Design review of a minibinder against a molybdopterin synthase sulfur carrier subunit

A phenylalanine presents its aromatic ring from a strand of the target, the molybdopterin synthase sulfur carrier subunit from Nitrosomadales-order bacteria. The site around it includes an arginine on another strand, a charged helix and a tyrosine-bearing loop. The binder, 91 residues long, meets this surface with its first and third helices. Nothing here is measured in a lab: both the structures and the effect of each step are computed.

Target sequence: MKIEIVYFGKPRENLNISQETVDVPDESLTLTGLLAWLSLRGELWAQEMNEDRVRCAVNQEFAGLARPLNENDEIAITAHYHGCSEFWINDSRLRPIEPRFRENPCS

Starting binder sequence: SLEAEIERKEKELTRLLEDFHPKANEFIALVKQGKFDKKLAEEVISLFEKIENLINELFAVVPKGTFEYTVLQINLSDAKELFEEFKEAAQ

The predicted pose of the binder on its target:
């Protein structure tokens, strides 16, 4: 399955790539599956393609990570910036963020 | 060229966002510890104003229906959400 990927923001700068065309081996992948497949390229890719650290668009529209991939899809990948509050219960009553994810502390 | 100027602004926006998010989160975390770092608060406000201004400049030249436009909307939404948390903590 052939798709085009365009990178923006932090992934673009840290991976030193603006766009590429890839042939994805599994025609049943979602965006989550694509991120996992890109992560296999190396440690830096695994860091940047973390599903909690990215936002995606497909064919110029925002897309959730459960979206299935189709032949000739164009996909944008950019950073998603989480606040510390999204990964911490901070004031005991005000900020459970769901889904909550455990990350390393904001630095 | 117009394309080069957009690219320059997008790189600057990325730099500002990478500075803003950790600093806003640091300020909020310090308030939870009973510490009010006024200088850090002023830096967070200044960074957000620069981000908002830069995104508005980019909205003026980036066509709707492009990935560039969608990414700008995402970046603004995420920054605004954190800035609201910052303002709540700074009260």
């Amino acid at each position: 399955m052939k798709i085009e990927i365009v990178y923006f923001g932090k992934p673009r700068e840290n991976l030193n790539i603006s766009q590429e065309t890839v042939d994805v081996p599994d025609e049943s992948l979602t965006l989550t599956g694509l991120l996992a497949w890109l992560s296999l390229r190396g440690e830096l890719w695994a860091q940047e393609m973390n599903e909690d650290r990215v936002r995606c668009a497909v064919n110029q529209e925002f897309a959730g990570l459960a979206r299935p991939l189709n032949e000739n899809d164009e996909i944008a990948i950019t950073a998603h910036y989480h606040g510390c509050s999204e990964f911490w219960i901070n004031d005991s009553r005000l900020r459970p963020i769901e889904p909550r994810f455990r990350e390393n502390p904001c630095s | 060229s117009l394309e080069a100027e957009i690219e320059r602004k997008e790189k600057e926006l990325t730099r500002l966002l990478e500075d803003f998010h950790p600093k806003a989160n640091e300020f909020i975390a310090l308030v939870k510890q009973g510490k009010f770092d006024k200088k850090l608060a002023e830096e967070v406000i200044s960074l957000f104003e620069k981000i908002e201004n830069l995104i508005n400049e980019l909205f003026a030249v980036v066509p709707k229906g492009t990935f560039e436009y969608t990414v700008l909307q995402i970046n603004l939404s995420d920054a605004k959400e954190l800035f609201e948390e910052f303002k709540e903590a700074a009260q």

At the start, binder helix 3 lays F67, E68 and V71 against target F8, and pairs its D78 with target R55. Helix 1 gathers L17, E18 and H21 around target Y81. Each step mutates the best design so far and is compared with it.

The first step changes D to N at position 78 and E to K at position 85, and predicted binding is greatly reduced. Binder D78 originally forms a salt bridge with target R55 and a hydrogen bond to target H80, while binder E85 hydrogen-bonds to target S85. The variant has no reliable pose, but losing the charge opposite the arginine is a plausible cost.

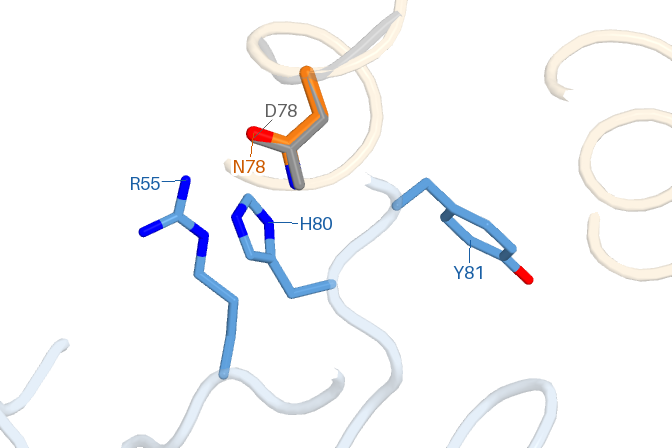
D to N at position 78, overlaid on the earlier pose, with the old side chain gray, the new one orange and target R55, H80 and Y81 blue. The close-ups each come from a single predicted structure, whose polar contacts are dashed; some don't hold up in repeat predictions, and the text doesn't count them.

Changing E to L at position 18 and I to A at position 74 reduces predicted binding. Binder E18 lies against target K10 and Y81, and binder I74 against target R55 and F62. The new contacts are uncertain, though leucine removes an acid beside a lysine and alanine probably leaves the strand surface less covered.

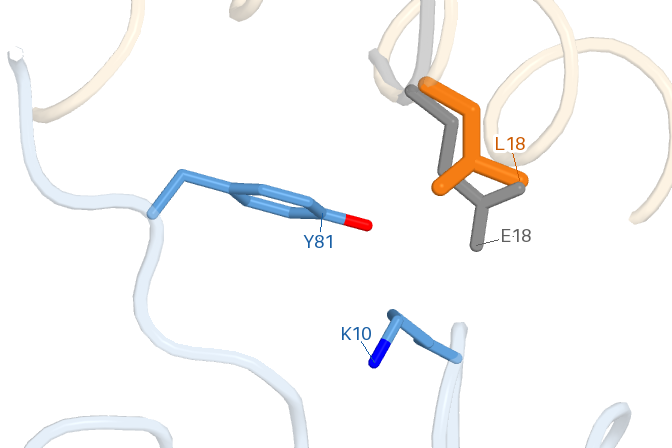
E to L at position 18, overlaid on the earlier pose, beside target K10 and Y81.

With L to V at position 17 and F to H at position 67, predicted binding is reduced. Binder L17 touches target Y81, and binder F67 spreads over a patch that includes target V6, F8, A57, E74 and A76. Both replacements offer less hydrophobic surface, but the variant cannot be placed well enough to confirm that explanation.

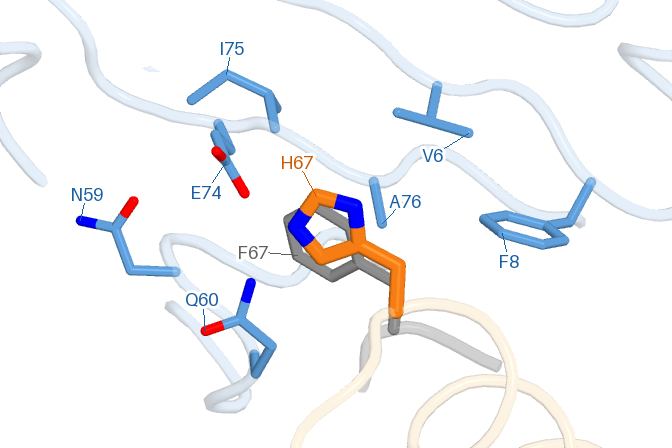
F to H at position 67, among target V6, F8, Q60, E74 and A76.

The next step, D to W at position 78 and E to W at position 85, sharply reduces predicted binding. Two bulky rings replace the acids that bond to target R55, H80 and S85. No dependable pose emerges, and the rings are probably a poor match for these polar partners.

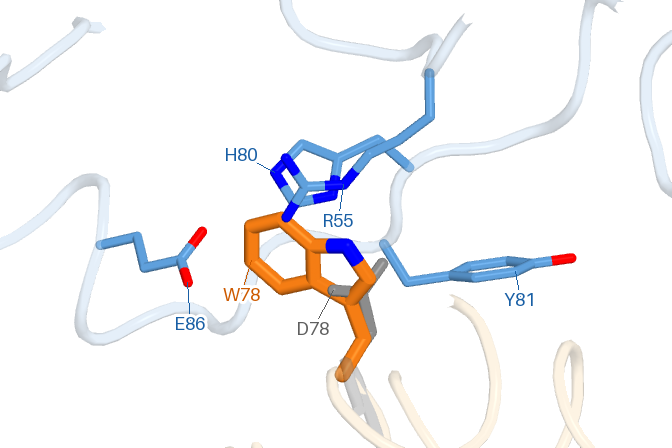
D to W at position 78, overlaid on the earlier pose, near target R55, H80, Y81 and E86.

Pairing F to S at position 67 with D to Y at position 78 greatly reduces predicted binding. The binder gives up both the ring beside target F8 and the charge facing target R55. With the resulting arrangement unresolved, the two effects cannot be separated here.

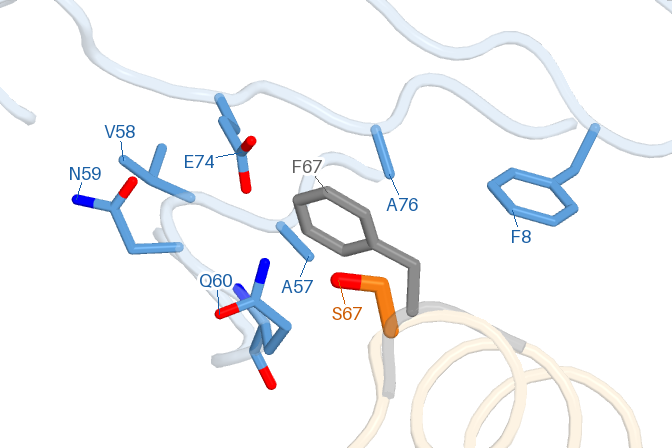
F to S at position 67, overlaid on the earlier pose, with target F8, A57, Q60, E74 and A76.

After L to I at position 17 and L to W at position 82, predicted binding is much reduced. Binder L17 rests on target Y81, whereas binder L82 only grazes target G83. Tryptophan may crowd that loop, or isoleucine may fit the tyrosine less well, but there is no trustworthy pose to decide.

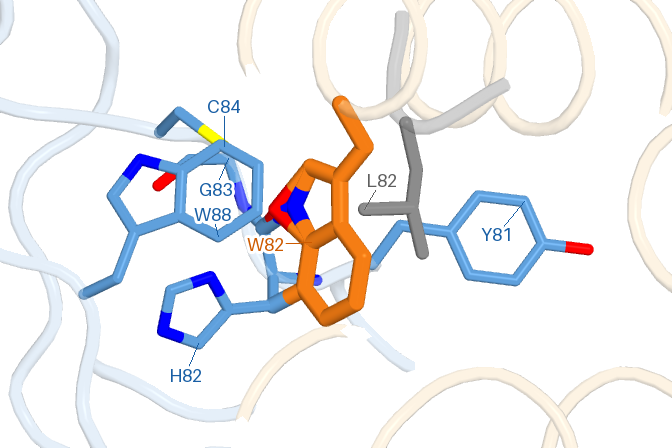
L to W at position 82, beside target Y81, H82, G83, C84 and W88.

Mutating K to N at position 32 and E to R at position 85 reduces predicted binding. Binder K32 has no consistent target partner, and binder E85 donates its carboxylate to a hydrogen bond with target S85. The variant's placement is uncertain, and these sparse contacts explain little.

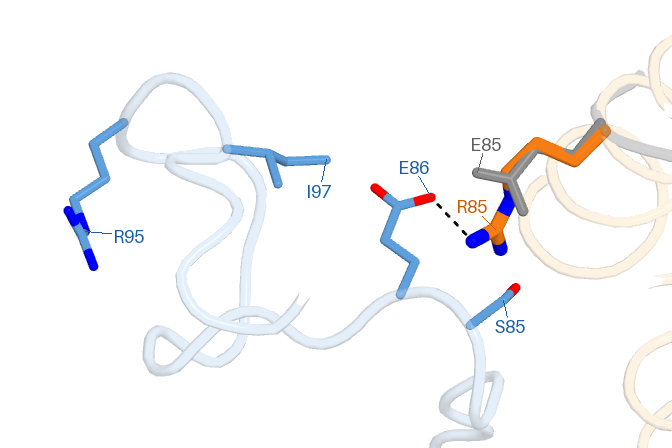
E to R at position 85, near target S85, E86, R95 and I97.

For K to R at position 11 with D to E at position 78, predicted binding is reduced. Binder K11 lies against target E13, and binder D78 bonds to target R55 and H80. Both mutations preserve charge, so side-chain length or shape may matter too, although the new geometry is not established.

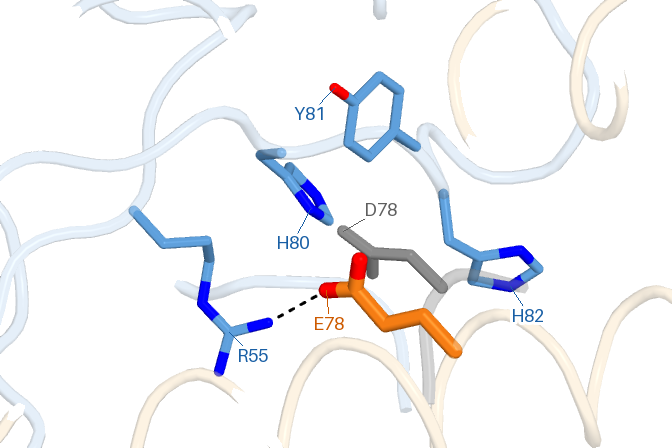
D to E at position 78, with target R55, H80, Y81 and H82.

Changing F to L at position 67 and D to I at position 78 brings a large reduction in predicted binding. Leucine keeps a hydrophobic group at the position facing target F8, but isoleucine cannot form a salt bridge with target R55. No clear pose results. Every step that removes the acid at 78 fares very poorly, which suggests that it matters, though it is never mutated alone.

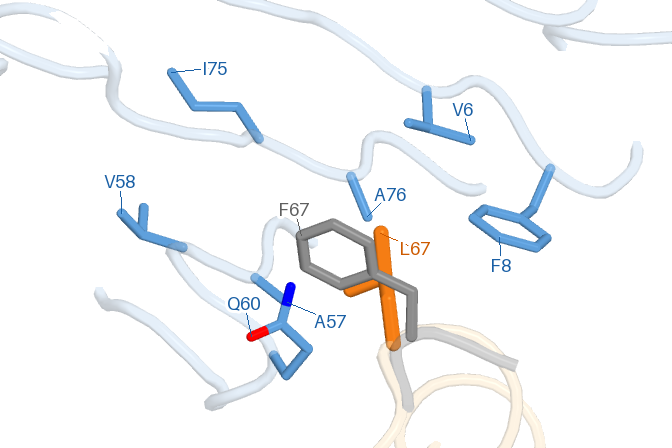
F to L at position 67, overlaid on the earlier pose, among target V6, F8, A57, Q60 and A76.

With N to L at position 25 and E to F at position 68, predicted binding is reduced. Binder N25 hydrogen-bonds to the backbone of target C84 and touches target G83 and C106, while binder E68 leans on target F8. A leucine side chain cannot make that bond, which is one possible cause, but the variant's contacts remain unknown.

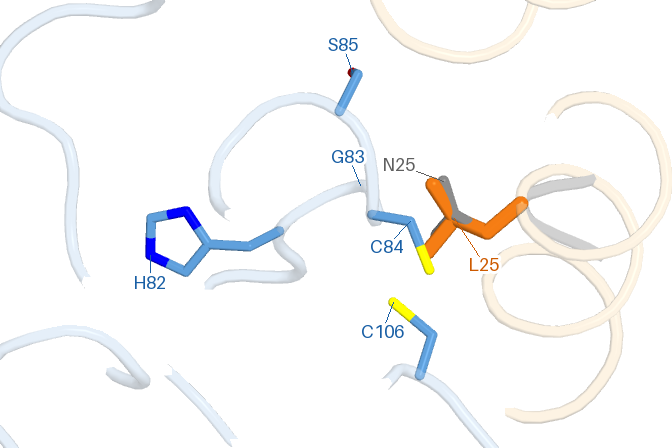
N to L at position 25, overlaid on the earlier pose, near target G83, C84 and C106.

The step combining T to V at position 14 and F to Q at position 67 leaves predicted binding essentially unchanged. Binder V14 touches target G9 as the threonine does. In a shifted pose, binder Q67 covers less of the patch but still meets target F8 and adds hydrogen bonds to the backbone of target Q60 and E74. Polar bonding apparently can stand in for aromatic packing here. The starting binder remains the best design so far.

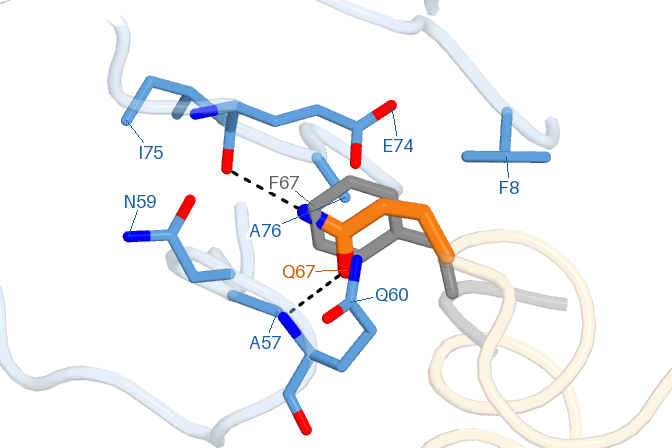
F to Q at position 67, with target F8, Q60, E74 and A76.

Mutating F to S at position 67 and N to H at position 75 greatly improves predicted binding. Binder S67 keeps contact with target F8 and hydrogen-bonds to target E74. Where binder N75 only brushes target A79, H75 lies against target T78 and hydrogen-bonds to it. The pose shifts, giving binder E10 a salt bridge with target R12, parting binder E81 from the like-charged target E86 and breaking the bond from binder E85 to target S85. A small residue at 67 and a longer reach at 75 may together seat helix 3 better on the strands. Both mutations are carried forward.

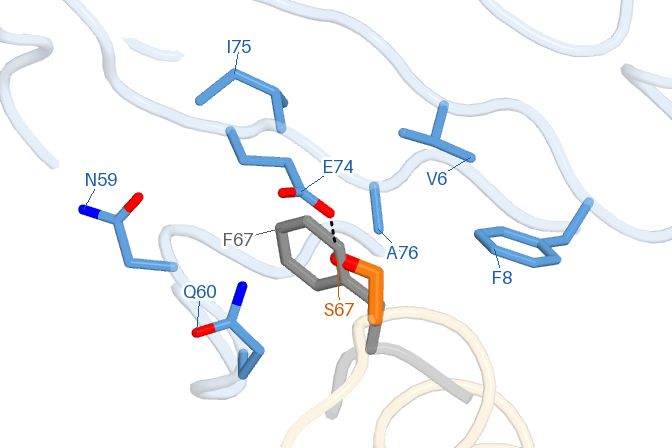
F to S at position 67, among target V6, F8, Q60, E74 and A76.

After T to N at position 70 and I to A at position 74, predicted binding is sharply reduced. Binder N70 retains the hydrogen bond to the backbone of target Q60 but loses threonine's packing there. Binder A74 still reaches target F62 but no longer target R55. Helix 1 gains contacts with target K10, E13 and Y81 as the binder moves, which seemingly cannot make up for the thinner packing along helix 3.

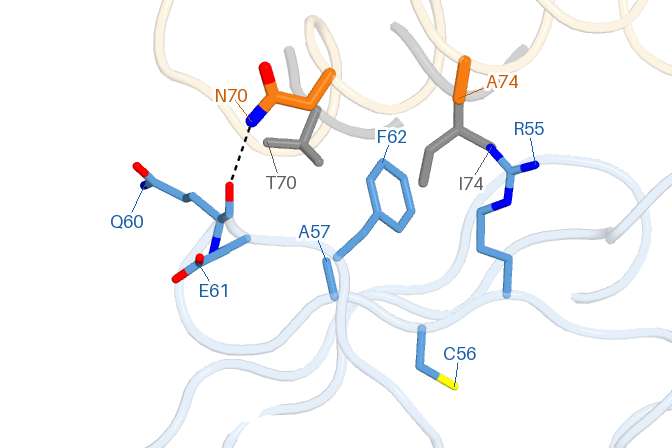
T to N at position 70 and I to A at position 74, facing target R55, Q60, E61 and F62.

Changing E to L at position 12 and E to Q at position 85 improves predicted binding. Neither binder position has a stable target contact before or after, so direct contacts do not explain the gain. The pose adjusts and binder R15 forms a salt bridge with target E13, perhaps an indirect effect of removing the acids. Both mutations are kept.

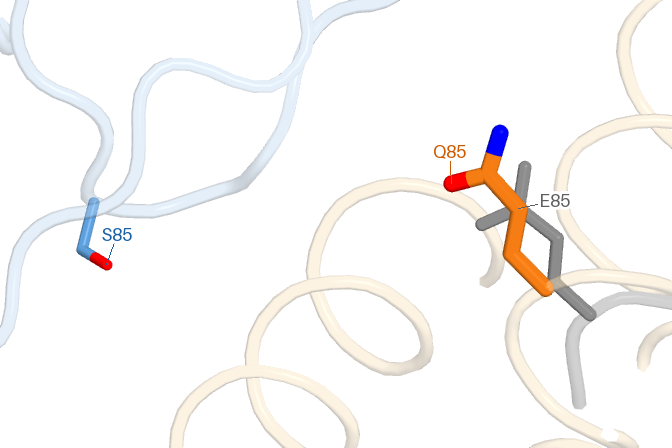
E to Q at position 85, shown with target S85.

With L to F at position 17 and N to H at position 25, predicted binding is greatly reduced. Binder F17 still meets target Y81, but residue 25 leaves target G83 for target S85 and W88. In the altered pose, binder D78 gains contacts with target Y81 and H82, while the salt bridges to target R12 and E13 disappear. The larger rings may lever helix 1 out of position.

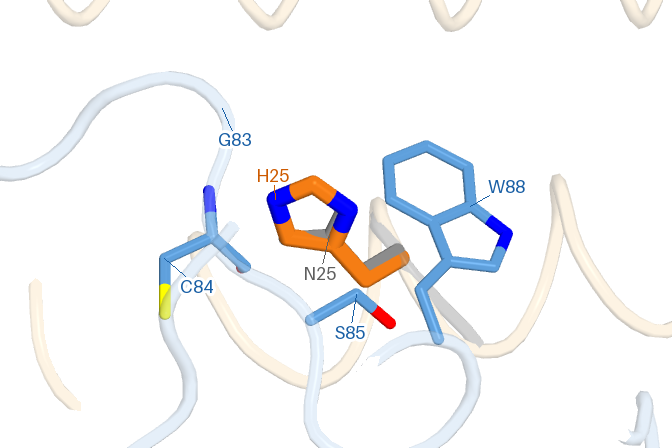
N to H at position 25, with the old binder overlaid on the new pose, near target G83, C84, S85 and W88.

For E to S at position 18 with N to F at position 25, predicted binding is about the same. Binder S18 has only glancing contact with target Y81, which E18 rests against, while binder F25 extends from target G83 to H82, W88 and I97. The binder shifts, bringing its T14 onto target G9 and K10 and again losing the salt bridges to target R12 and E13. Added packing may balance the losses, and neither mutation is kept.

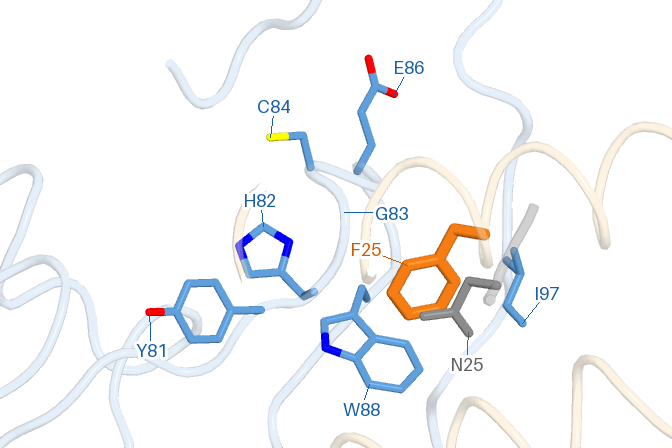
N to F at position 25, among target H82, G83, W88 and I97.

The step from E to R at position 68 and from L to R at position 82 improves predicted binding. Binder L82 has no lasting contact, whereas R82 hydrogen-bonds to the backbone of target Y81 and H82 and lies against target G83. Arginine's long reach and hydrogen-bond donors suit a loop's exposed carbonyls. As the pose shifts, binder N25 also bonds to the backbone of target H82 and touches target C84. Binder R68 stays on target F8 but sits near the like-charged target R12, so the loop contacts seem the likelier benefit, though neither mutation is tested alone. Both are carried forward.

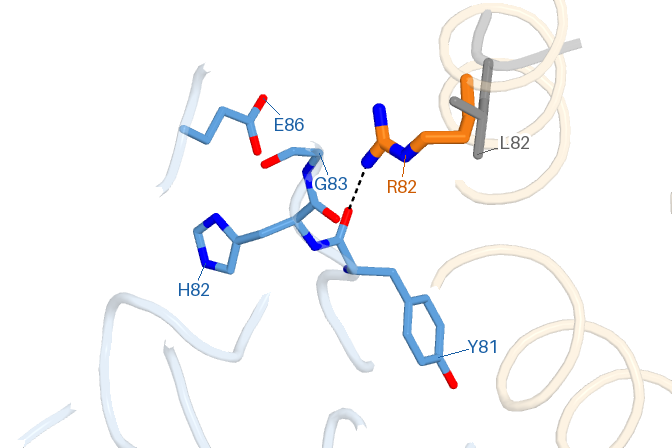
L to R at position 82, beside target Y81, H82, G83 and E86.

Mutating H to Y at position 21 and S to F at position 67 greatly reduces predicted binding. Binder Y21 lies on target Y81 as the histidine does. Binder F67 regains its broad patch around target F8 but gives up serine's hydrogen bond to target E74, and binder R68 is no longer close to target R12. The lost bond or the added bulk at either position could be responsible, so wider contact is no guarantee of a better prediction.

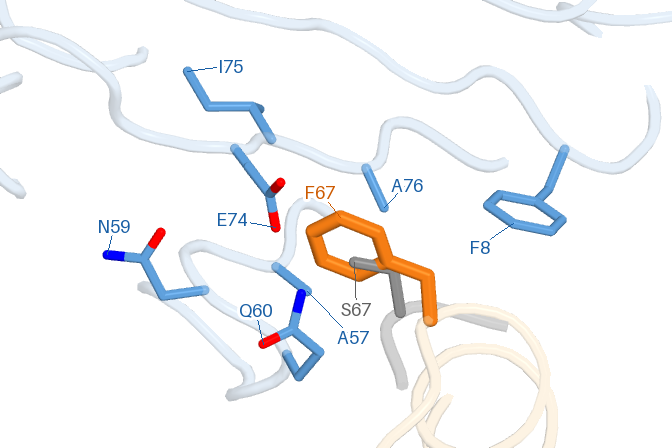
S to F at position 67, with target F8, A57, Q60, E74 and A76.

The best design overall carries L12, S67, R68, H75, R82 and Q85. Its predicted binding is greatly improved over the start, and its interface is modelled with confidence.

Final binder sequence: SLEAEIERKEKLLTRLLEDFHPKANEFIALVKQGKFDKKLAEEVISLFEKIENLINELFAVVPKGTSRYTVLQIHLSDAKERFEQFKEAAQ

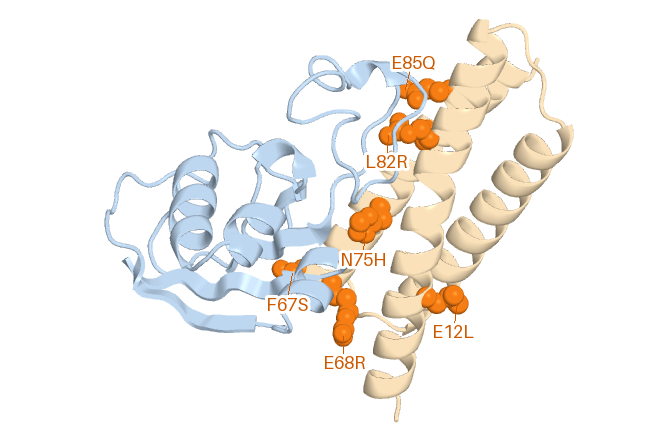
The whole final complex, with the target pale blue, the binder pale orange and the side chains that differ from the start as orange spheres.

The predictions favor a binder whose helix 3 combines compact packing with well-placed polar groups. They favor aspartate at 78 opposite target R55, isoleucine at 74 across target R55 and F62, and threonine at 70 on the backbone of target Q60, with the unmutated valine at 71 covering target F8 and T78. Serine at 67 and histidine at 75 do well together, bonding to target E74 and T78. Arginine at 82, introduced with arginine at 68, reaches the backbone of the loop at target Y81 and H82.

On helix 1, the favored design keeps L17, E18 and H21 around target Y81 and N25 against the same loop. Its E7, R15 and E18 complement the charges of target R12, E13 and K10, respectively. The predictions argue against replacing the aspartate at 78, shrinking 74 to alanine, or adding rings at 17 and 25 together or at 21 and 67 together. Every step changes two residues, so these preferences are firmer for the combinations than for any single mutation.